Client: My target is a bacterial AMP-binding enzyme C-terminal domain-containing protein: MRVYSVDVEAVLARHPAIAEVAVIGVPDDRLGEAVAAIAVLRSGATFTAEELIAHCRASIGAFKVPRHVRFVDALPRTPVGKVQKAALRDAWKGT

My starting minibinder is: SYYAVEIEPDPENLKKGIVKFRFVSEDGEEIKGVAFKFLGKIYAMVEPVDESKPLTEKDIKEAFKIGKELVKEYVEKYLNQ

Computed backbone of the complex, before any changes:
């Protein structure tokens, strides 16, 4: 992944409603590949999906803004704690 | 609660432990998503069908619960055939 995965993850993780986030590239008919943010929400936070999606789009300058935001109950991890972005990409292909 | 649940079964997705679904939340908002297995655990990834509509944490959590139950019903039955 290019610069935008790390920078986008860092910016999004600061939102009070976001507990964790992973940023992945996904296929896109227009761009070939688009940025998707996959977020775990903090328990008890008051928010709307529209507000979080707008935050994601407004928080990052220019062309690195995620085109897609989705929510997961937890990020898939190996036993040693590494986020498995491939599992998220495979699940994305199923949507 | 929820009103309607639809599944888009796909044999290739089921072989991978993946189930695509849609449902309508208690507030009438349509949510779509995918539930999947990874290393023995079940996960759900969801999004609103209409990004301009207000979905709450309650709606998203309900979608997680339903998606994970659907994976248990359809993927585990398929894999145990």
């Amino acid at each position: 992944m290019r610069v935008y995965s790390v920078d986008v993850e860092a910016v999004l993780a600061r939102h009070p409603a976001i507990a964790e986030v992973a940023v992945i590239g996904v296929p896109d008919d227009r761009l070939g590949e688009a940025v998707a943010a996959i977020a775990v929400l903090r328990s008890g936070a008051t928010f709307t999906a529209e507000e979080l999606i707008a935050h994601c789009r407004a928080s990052i300058g220019a062309f690195k803004v995620p085109r897609h935001v989705r929510f997961v109950d937890a990020l898939p991890r190996t036993p040693v704690g590494k986020v498995q972005k491939a599992a998220l990409r495979d699940a994305w292909k199923g949507t | 609660s929820y009103y309607a649940v639809e599944i888009e079964p796909d044999p290739e997705n089921l072989k991978k432990g993946i189930v695509k679904f849609r449902f309508v939340s208690e507030d009438g908002e349509e949510i779509k998503g995918v539930a999947f297995k990874f290393l023995g655990k079940i996960y759900a990834m969801v999004e609103p069908v209409d990004e301009s509509k207000p979905l709450t944490e309650k709606d998203i959590k309900e979608a997680f619960k339903i998606g994970k139950e659907l994976v248990k019903e359809y993927v585990e039955k398929y894999l145990n055939q």

Consultant: Every structure and binding outcome here is a prediction from modeled complexes, not a measurement.

Client: Binder F36, on strand 3, rests against target A91. Tighter or looser binding after F36W?

Consultant: Neither, really, in the prediction. Tryptophan keeps A91 and reaches target L88, so a larger ring seems to fit without adding much. The starting design remains the baseline.

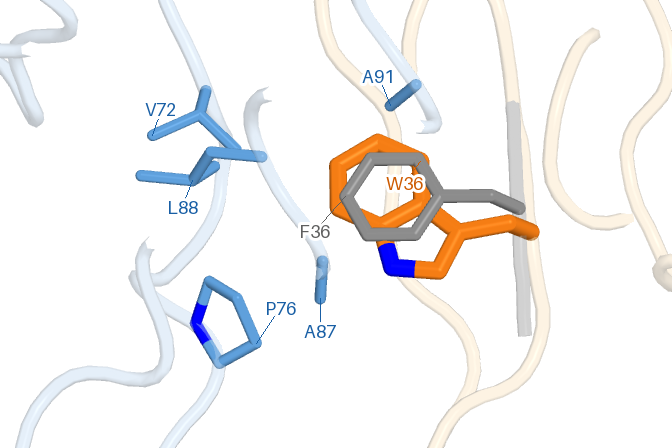
F36W near target L88 and A91, with the old side chain gray, the new one orange and target residues blue. Dashes in these pictures mark polar contacts in a single prediction; some don't hold up in repeat predictions, and the text doesn't count them.

Client: Binder V46 hydrogen-bonds backbone to backbone with target F71, and I60 lies against target L41 and F71. N13 grazes target G94, and L55 target F47 and T48. Is the N13Y, V46E, L55F, I60D mutant worth synthesizing for tighter binding?

Consultant: No, it is predicted to bind far worse, with no reliable placement on the target. Two acids beside a hydrophobic patch could be responsible, but no change is isolated.

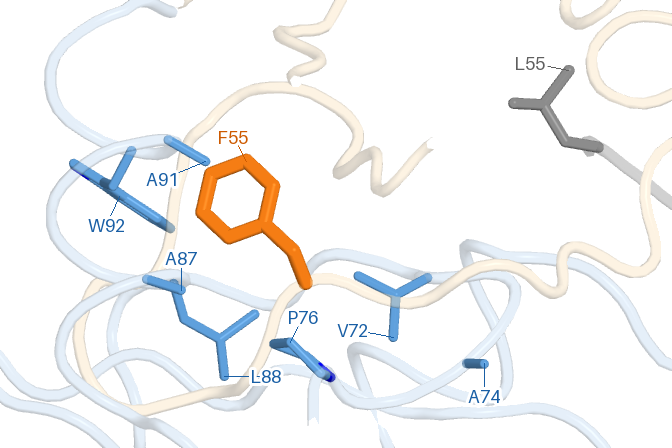
L55F overlaid on the baseline pose, near target V72, L88 and W92.

Client: Back to binder F36 and its contact with target A91. Is F36M a gain or a loss?

Consultant: Seemingly a wash in the model. Methionine touches target P76 and A91, while binder I18 picks up target D90 and binder V46 leans on target F71. Position 36 appears to accept various hydrophobic shapes. F36 stays.

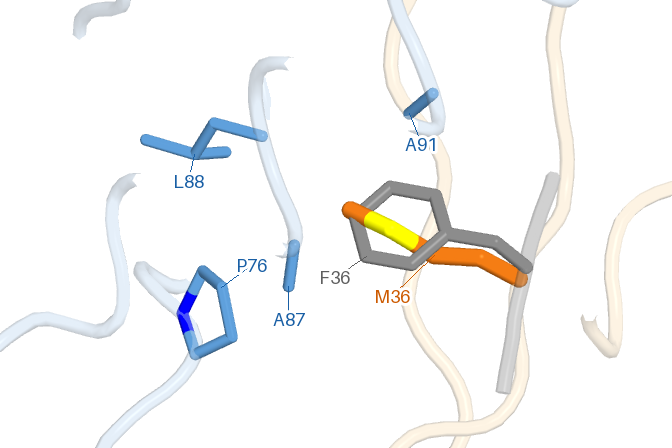
F36M near target P76 and A91.

Client: Binder Y43 covers target A74 and P76. I18 only skims target D90, A91 and G94, I42 target D73, and E51 target E50 and I53. If I introduce I18Y, I42N, Y43I and E51H, does binding go down?

Consultant: Yes, predicted binding drops sharply, and no convincing complex forms. Losing the ring against target P76 may matter, though the other changes could too.

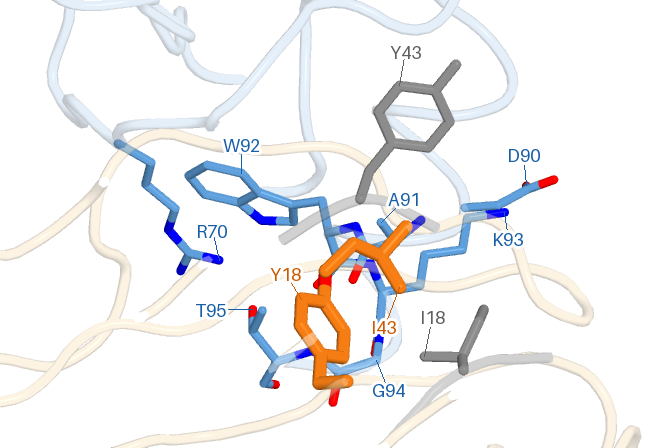
Y43I and I18Y overlaid on the baseline pose, with target R70 and D90 through T95.

Client: Binder A44 hydrogen-bonds through its backbone to target D73, and F64 sits on target F71, V72 and D73. I60 meets target L41 and F71, and S52 brushes target E50. Would A44L, S52D, I60E and F64W leave binding unaffected?

Consultant: No, modeled binding falls steeply, with no trustworthy pose. Added bulk near the target's strand or acid near its hydrophobic residues might explain it.

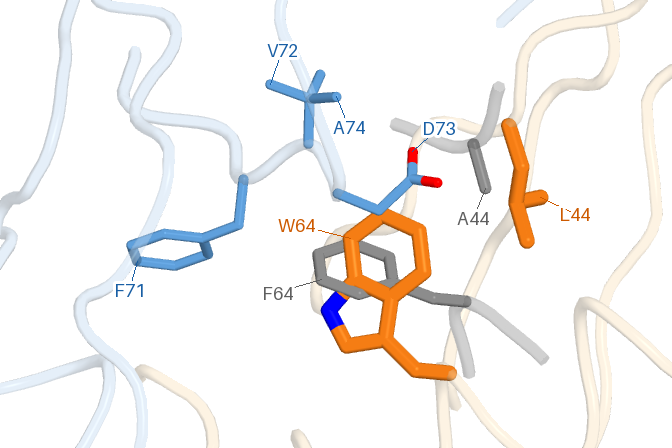
F64W and A44L overlaid on the baseline pose, near target F71 through A74.

Client: Binder K20, on strand 2, touches G94 and T95 at the target's C-terminus. Tighter or looser after K20F?

Consultant: Tighter, by prediction. The ring lies against target K93, which also gains a salt bridge with binder E8, while binder V34 loses target T95. Phenylalanine probably suits the hydrocarbon stem of K93 better than another positive side chain does. This becomes the baseline.

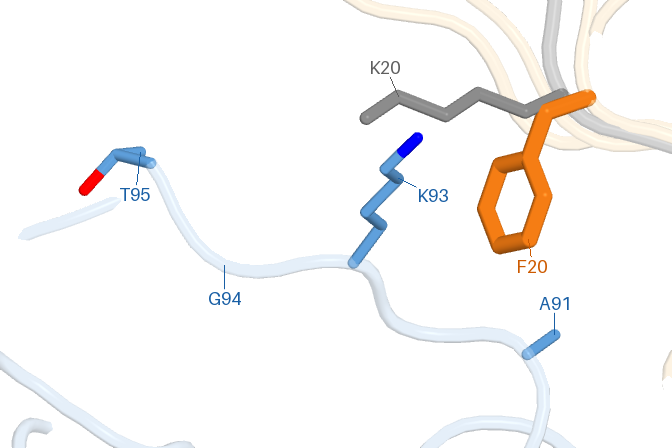
K20F near target K93, G94 and T95.

Client: Binder F64, on helix 2, contacts target F71, V72 and D73. Is F64Y worth making?

Consultant: No, expected binding is far worse, and the binder finds no dependable position. Only a hydroxyl is added, so I infer that this site lacks either room or a hydrogen-bond partner for it.

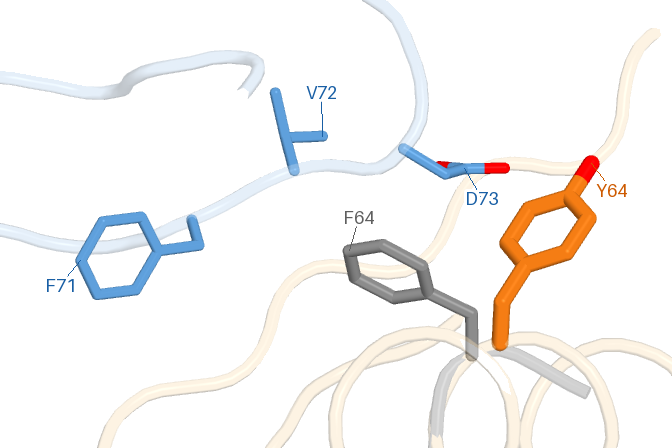
F64Y overlaid on the baseline pose, near target F71, V72 and D73.

Client: Binder F38 touches target P76, Q84 and A87. A44 and V46 make backbone bonds to target D73 and F71, and I60 now just grazes target L41. Gain or loss from F38K, A44V, V46I and I60R?

Consultant: Seemingly a gain in the model. K38 keeps target Q84 and A87. V44 and I46 preserve the backbone bonds, and I46 also presses against target F71. R60 lies along target L41 and hydrogen-bonds to the backbone of target A45, while binder E51 gains target A49. Valine and isoleucine favor strands, which may steady the pairing, but the credit cannot be divided. All four enter the baseline.

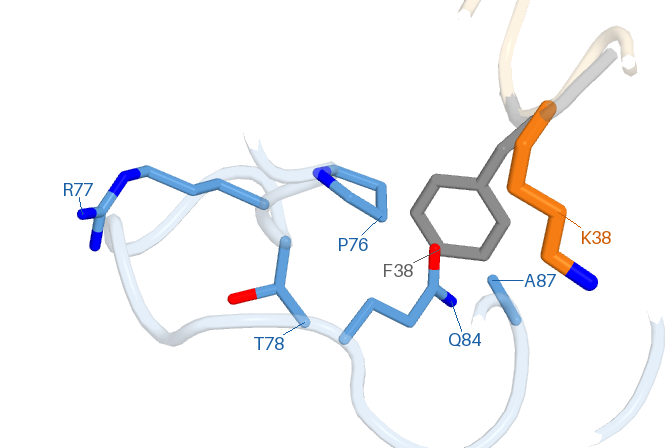
F38K near target P76, Q84 and A87.

Client: Binder S52, in a loop, hardly reaches target T48 and E50. If I introduce S52R, does binding go down?

Consultant: No, predicted binding holds steady. Arginine stays just as peripheral, forming no salt bridge with target E50. Binder E51 trades target A49 for a backbone bond with target E50. A nearby opposite charge apparently isn't enough, so S52 stays.

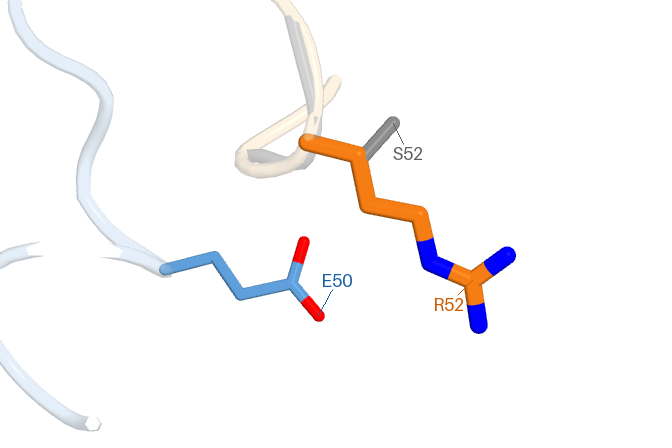
S52R near target E50.

Client: Binder V34, on strand 3, nestles against target A91. Would V34Y leave binding unaffected?

Consultant: No, computed binding drops heavily. Tyrosine still touches A91 and hydrogen-bonds to its backbone, but binder M45 loses target V72 and A91. The large ring probably disturbs that neighboring packing, costing more than the new bond returns.

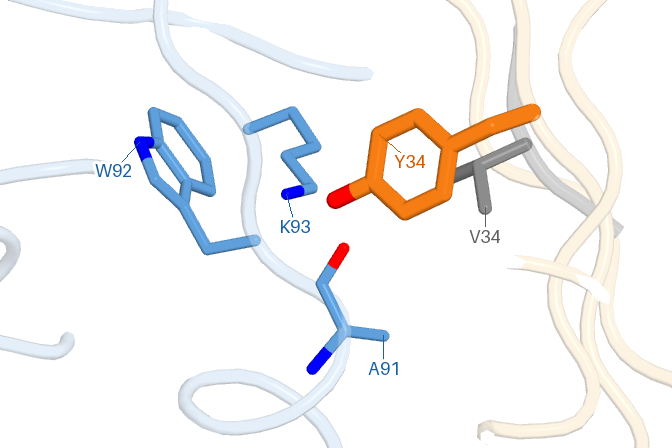
V34Y near target A91, W92 and K93.

Client: Binder M45, on strand 4, sits among target I38, R70, V72, A91 and W92. Tighter or looser after M45R?

Consultant: Far looser, the model says. The binder shifts to another pose, where arginine has no lasting target contact. A largely hydrophobic pocket bordered by target R70 is probably a poor home for a positive charge.

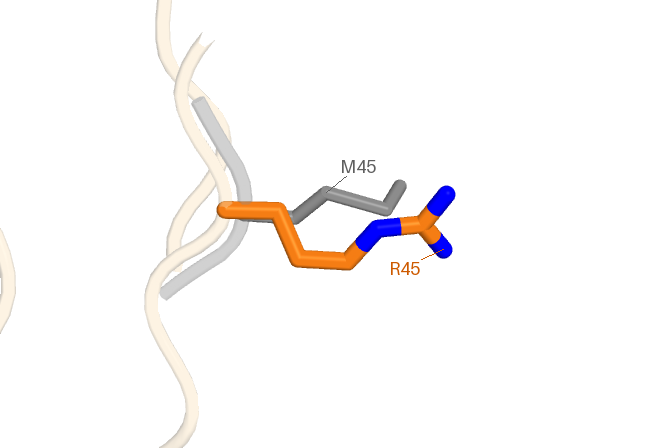
M45R with the earlier binder overlaid on the mutant's pose, no target residue being near enough to draw.

Client: Binder R60 lies along target L41 and bonds to the backbone of target A45. Is R60K worth synthesizing?

Consultant: No, it is predicted to bind worse. Lysine keeps the A45 bond but loses L41, and binder E57 loses its hydrogen bond and packing with target S43. Arginine's longer reach and flat tip likely matter beyond its charge.

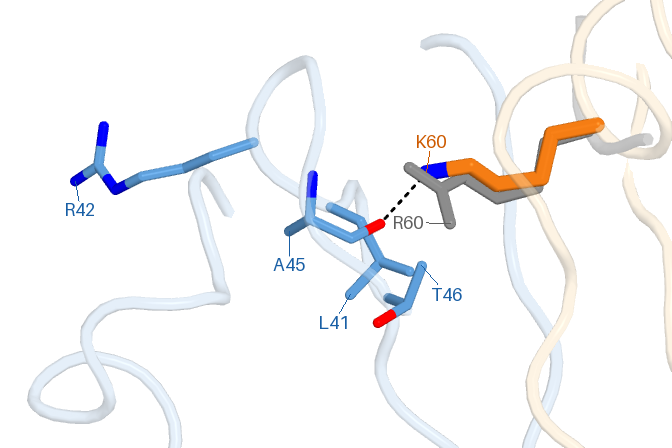
R60K near target L41, R42 and A45.

Client: Binder E47, on strand 4, rests against target R70 and forms a salt bridge with it. Is E47K a gain or a loss?

Consultant: Seemingly neither, as modeled. Lysine still lies against R70 despite the like charge, and binder V34 regains target T95. The salt bridge apparently contributes little overall. The baseline is unchanged.

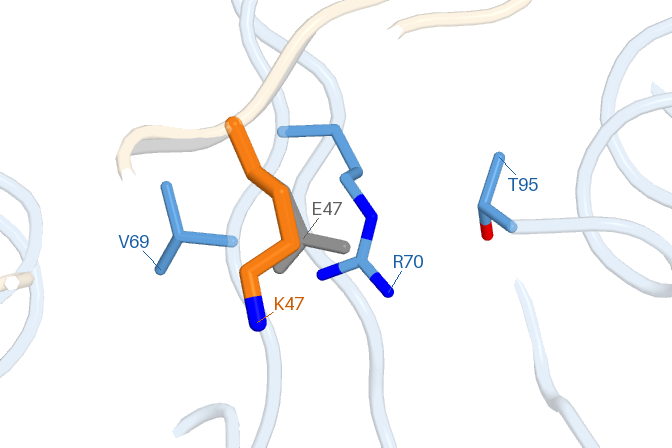
E47K near target V69, R70 and T95.

Client: And if I replace that same salt-bridging residue through E47Q, does binding go down?

Consultant: No, predicted binding goes up. Glutamine touches target R70 and hydrogen-bonds to it, while binder R60 adds a bond to the backbone of target R42. A neutral amide may keep a polar contact without the cost of stripping water from a charge, though the contacts don't settle this. E47Q joins the baseline.

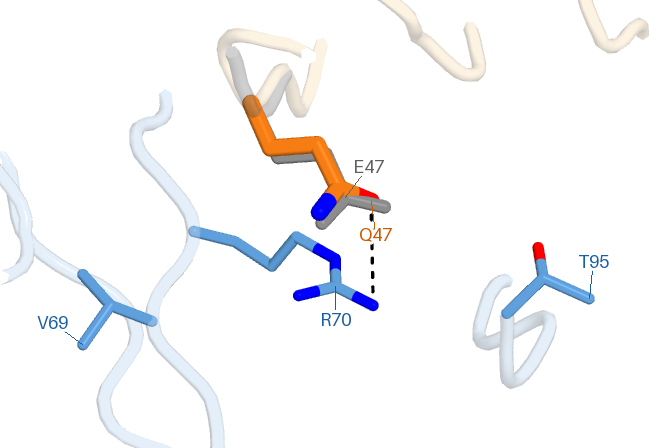
E47Q near target V69, R70 and T95.

Client: Binder K32 bonds to the backbone of target T95, I46 pairs with and touches target F71, and K53 brushes target T48. R60 engages target L41, R42 and A45. Would K32L, I46M, K53T and R60Q leave binding unaffected?

Consultant: No, expected binding falls a long way, with no credible docking. Losing R60 is a plausible cause, given the lysine result, but the other changes may contribute.

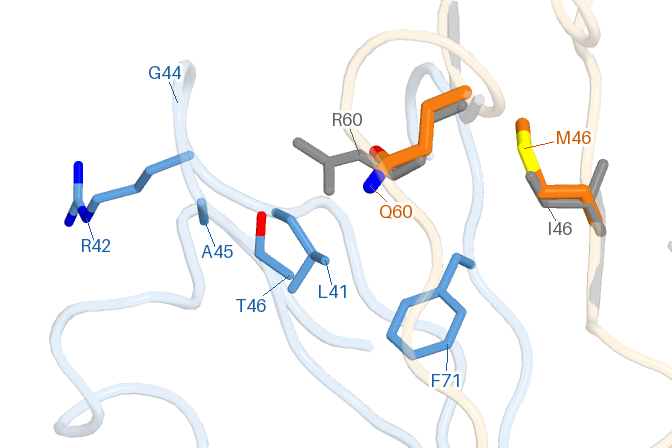
R60Q and I46M overlaid on the baseline pose, near target L41, R42, A45 and F71.

Client: Binder K32 bonds to target T95, V34 touches target A91, and L39 skims target R77, P79 and Q84. L55 contacts target F71 and makes a backbone bond with target F47. Tighter or looser after K32E, V34L, L39H and L55I?

Consultant: Much looser, by prediction. The binder sits differently, and none of the new residues keeps a stable target contact. Acid near the target's C-terminus or crowding at binder position 34 could be involved, but neither is isolated.

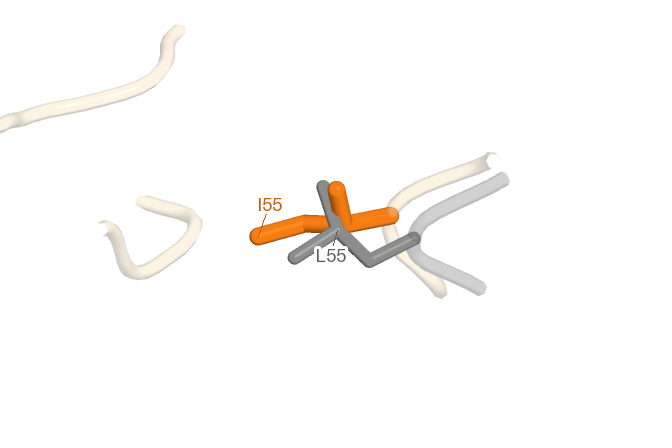
L55I with the earlier binder overlaid on the mutant's pose, no target residue being near enough to draw.

Client: Binder F20 meets target K93, E51 target A49, and F64 target F71 through D73. T56 grazes target A45 and T46. Is the F20Y, E51I, T56Q, F64W mutant worth making?

Consultant: No, it is predicted to bind far worse, without a reliable pose. I suspect F64W, since every mutant enlarging that ring fares badly, but tryptophan never appears there alone.

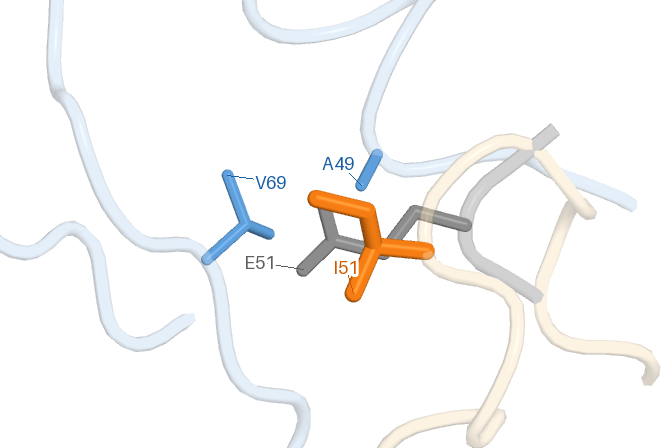
E51I overlaid on the baseline pose, near target A49 and V69.

Client: Which design comes out best?

Consultant: The baseline carrying K20F, F38K, A44V, V46I, E47Q and I60R. Its modeled interface is confident, and its predicted binding is far better than the starting design's: SYYAVEIEPDPENLKKGIVFFRFVSEDGEEIKGVAFKKLGKIYVMIQPVDESKPLTEKDRKEAFKIGKELVKEYVEKYLNQ

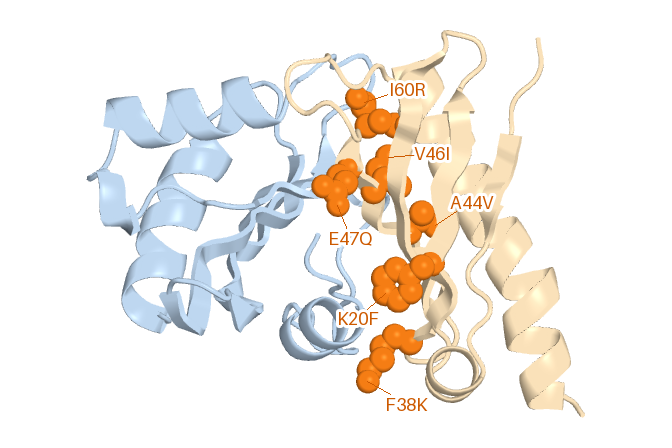
The final complex, with the target pale blue, the binder pale orange and side chains differing from the start as orange spheres.

Client: What does this target want from a binder?

Consultant: The predictions favor a binder strand paired with target F71 and D73, here through V44 and I46. Between them, M45 fills the mostly hydrophobic pocket around target I38, V72 and W92, while Y43 covers target P76. Binder helix 2 supplies phenylalanine at 64 against target F71 through D73, arginine at 60 along target L41 and the following loop, and K68 for a salt bridge with target D73.

At the edges, they favor phenylalanine at binder position 20 against target K93, neutral glutamine at 47 beside target R70, and compact valine at 34 against target A91. Position 36 tolerates several hydrophobic residues, and 52 accepts serine or arginine.

They argue against arginine at 45, tyrosine at 34 or 64, and lysine at 60. Acids at 46 or 60 also look risky, although that evidence comes only from combined changes.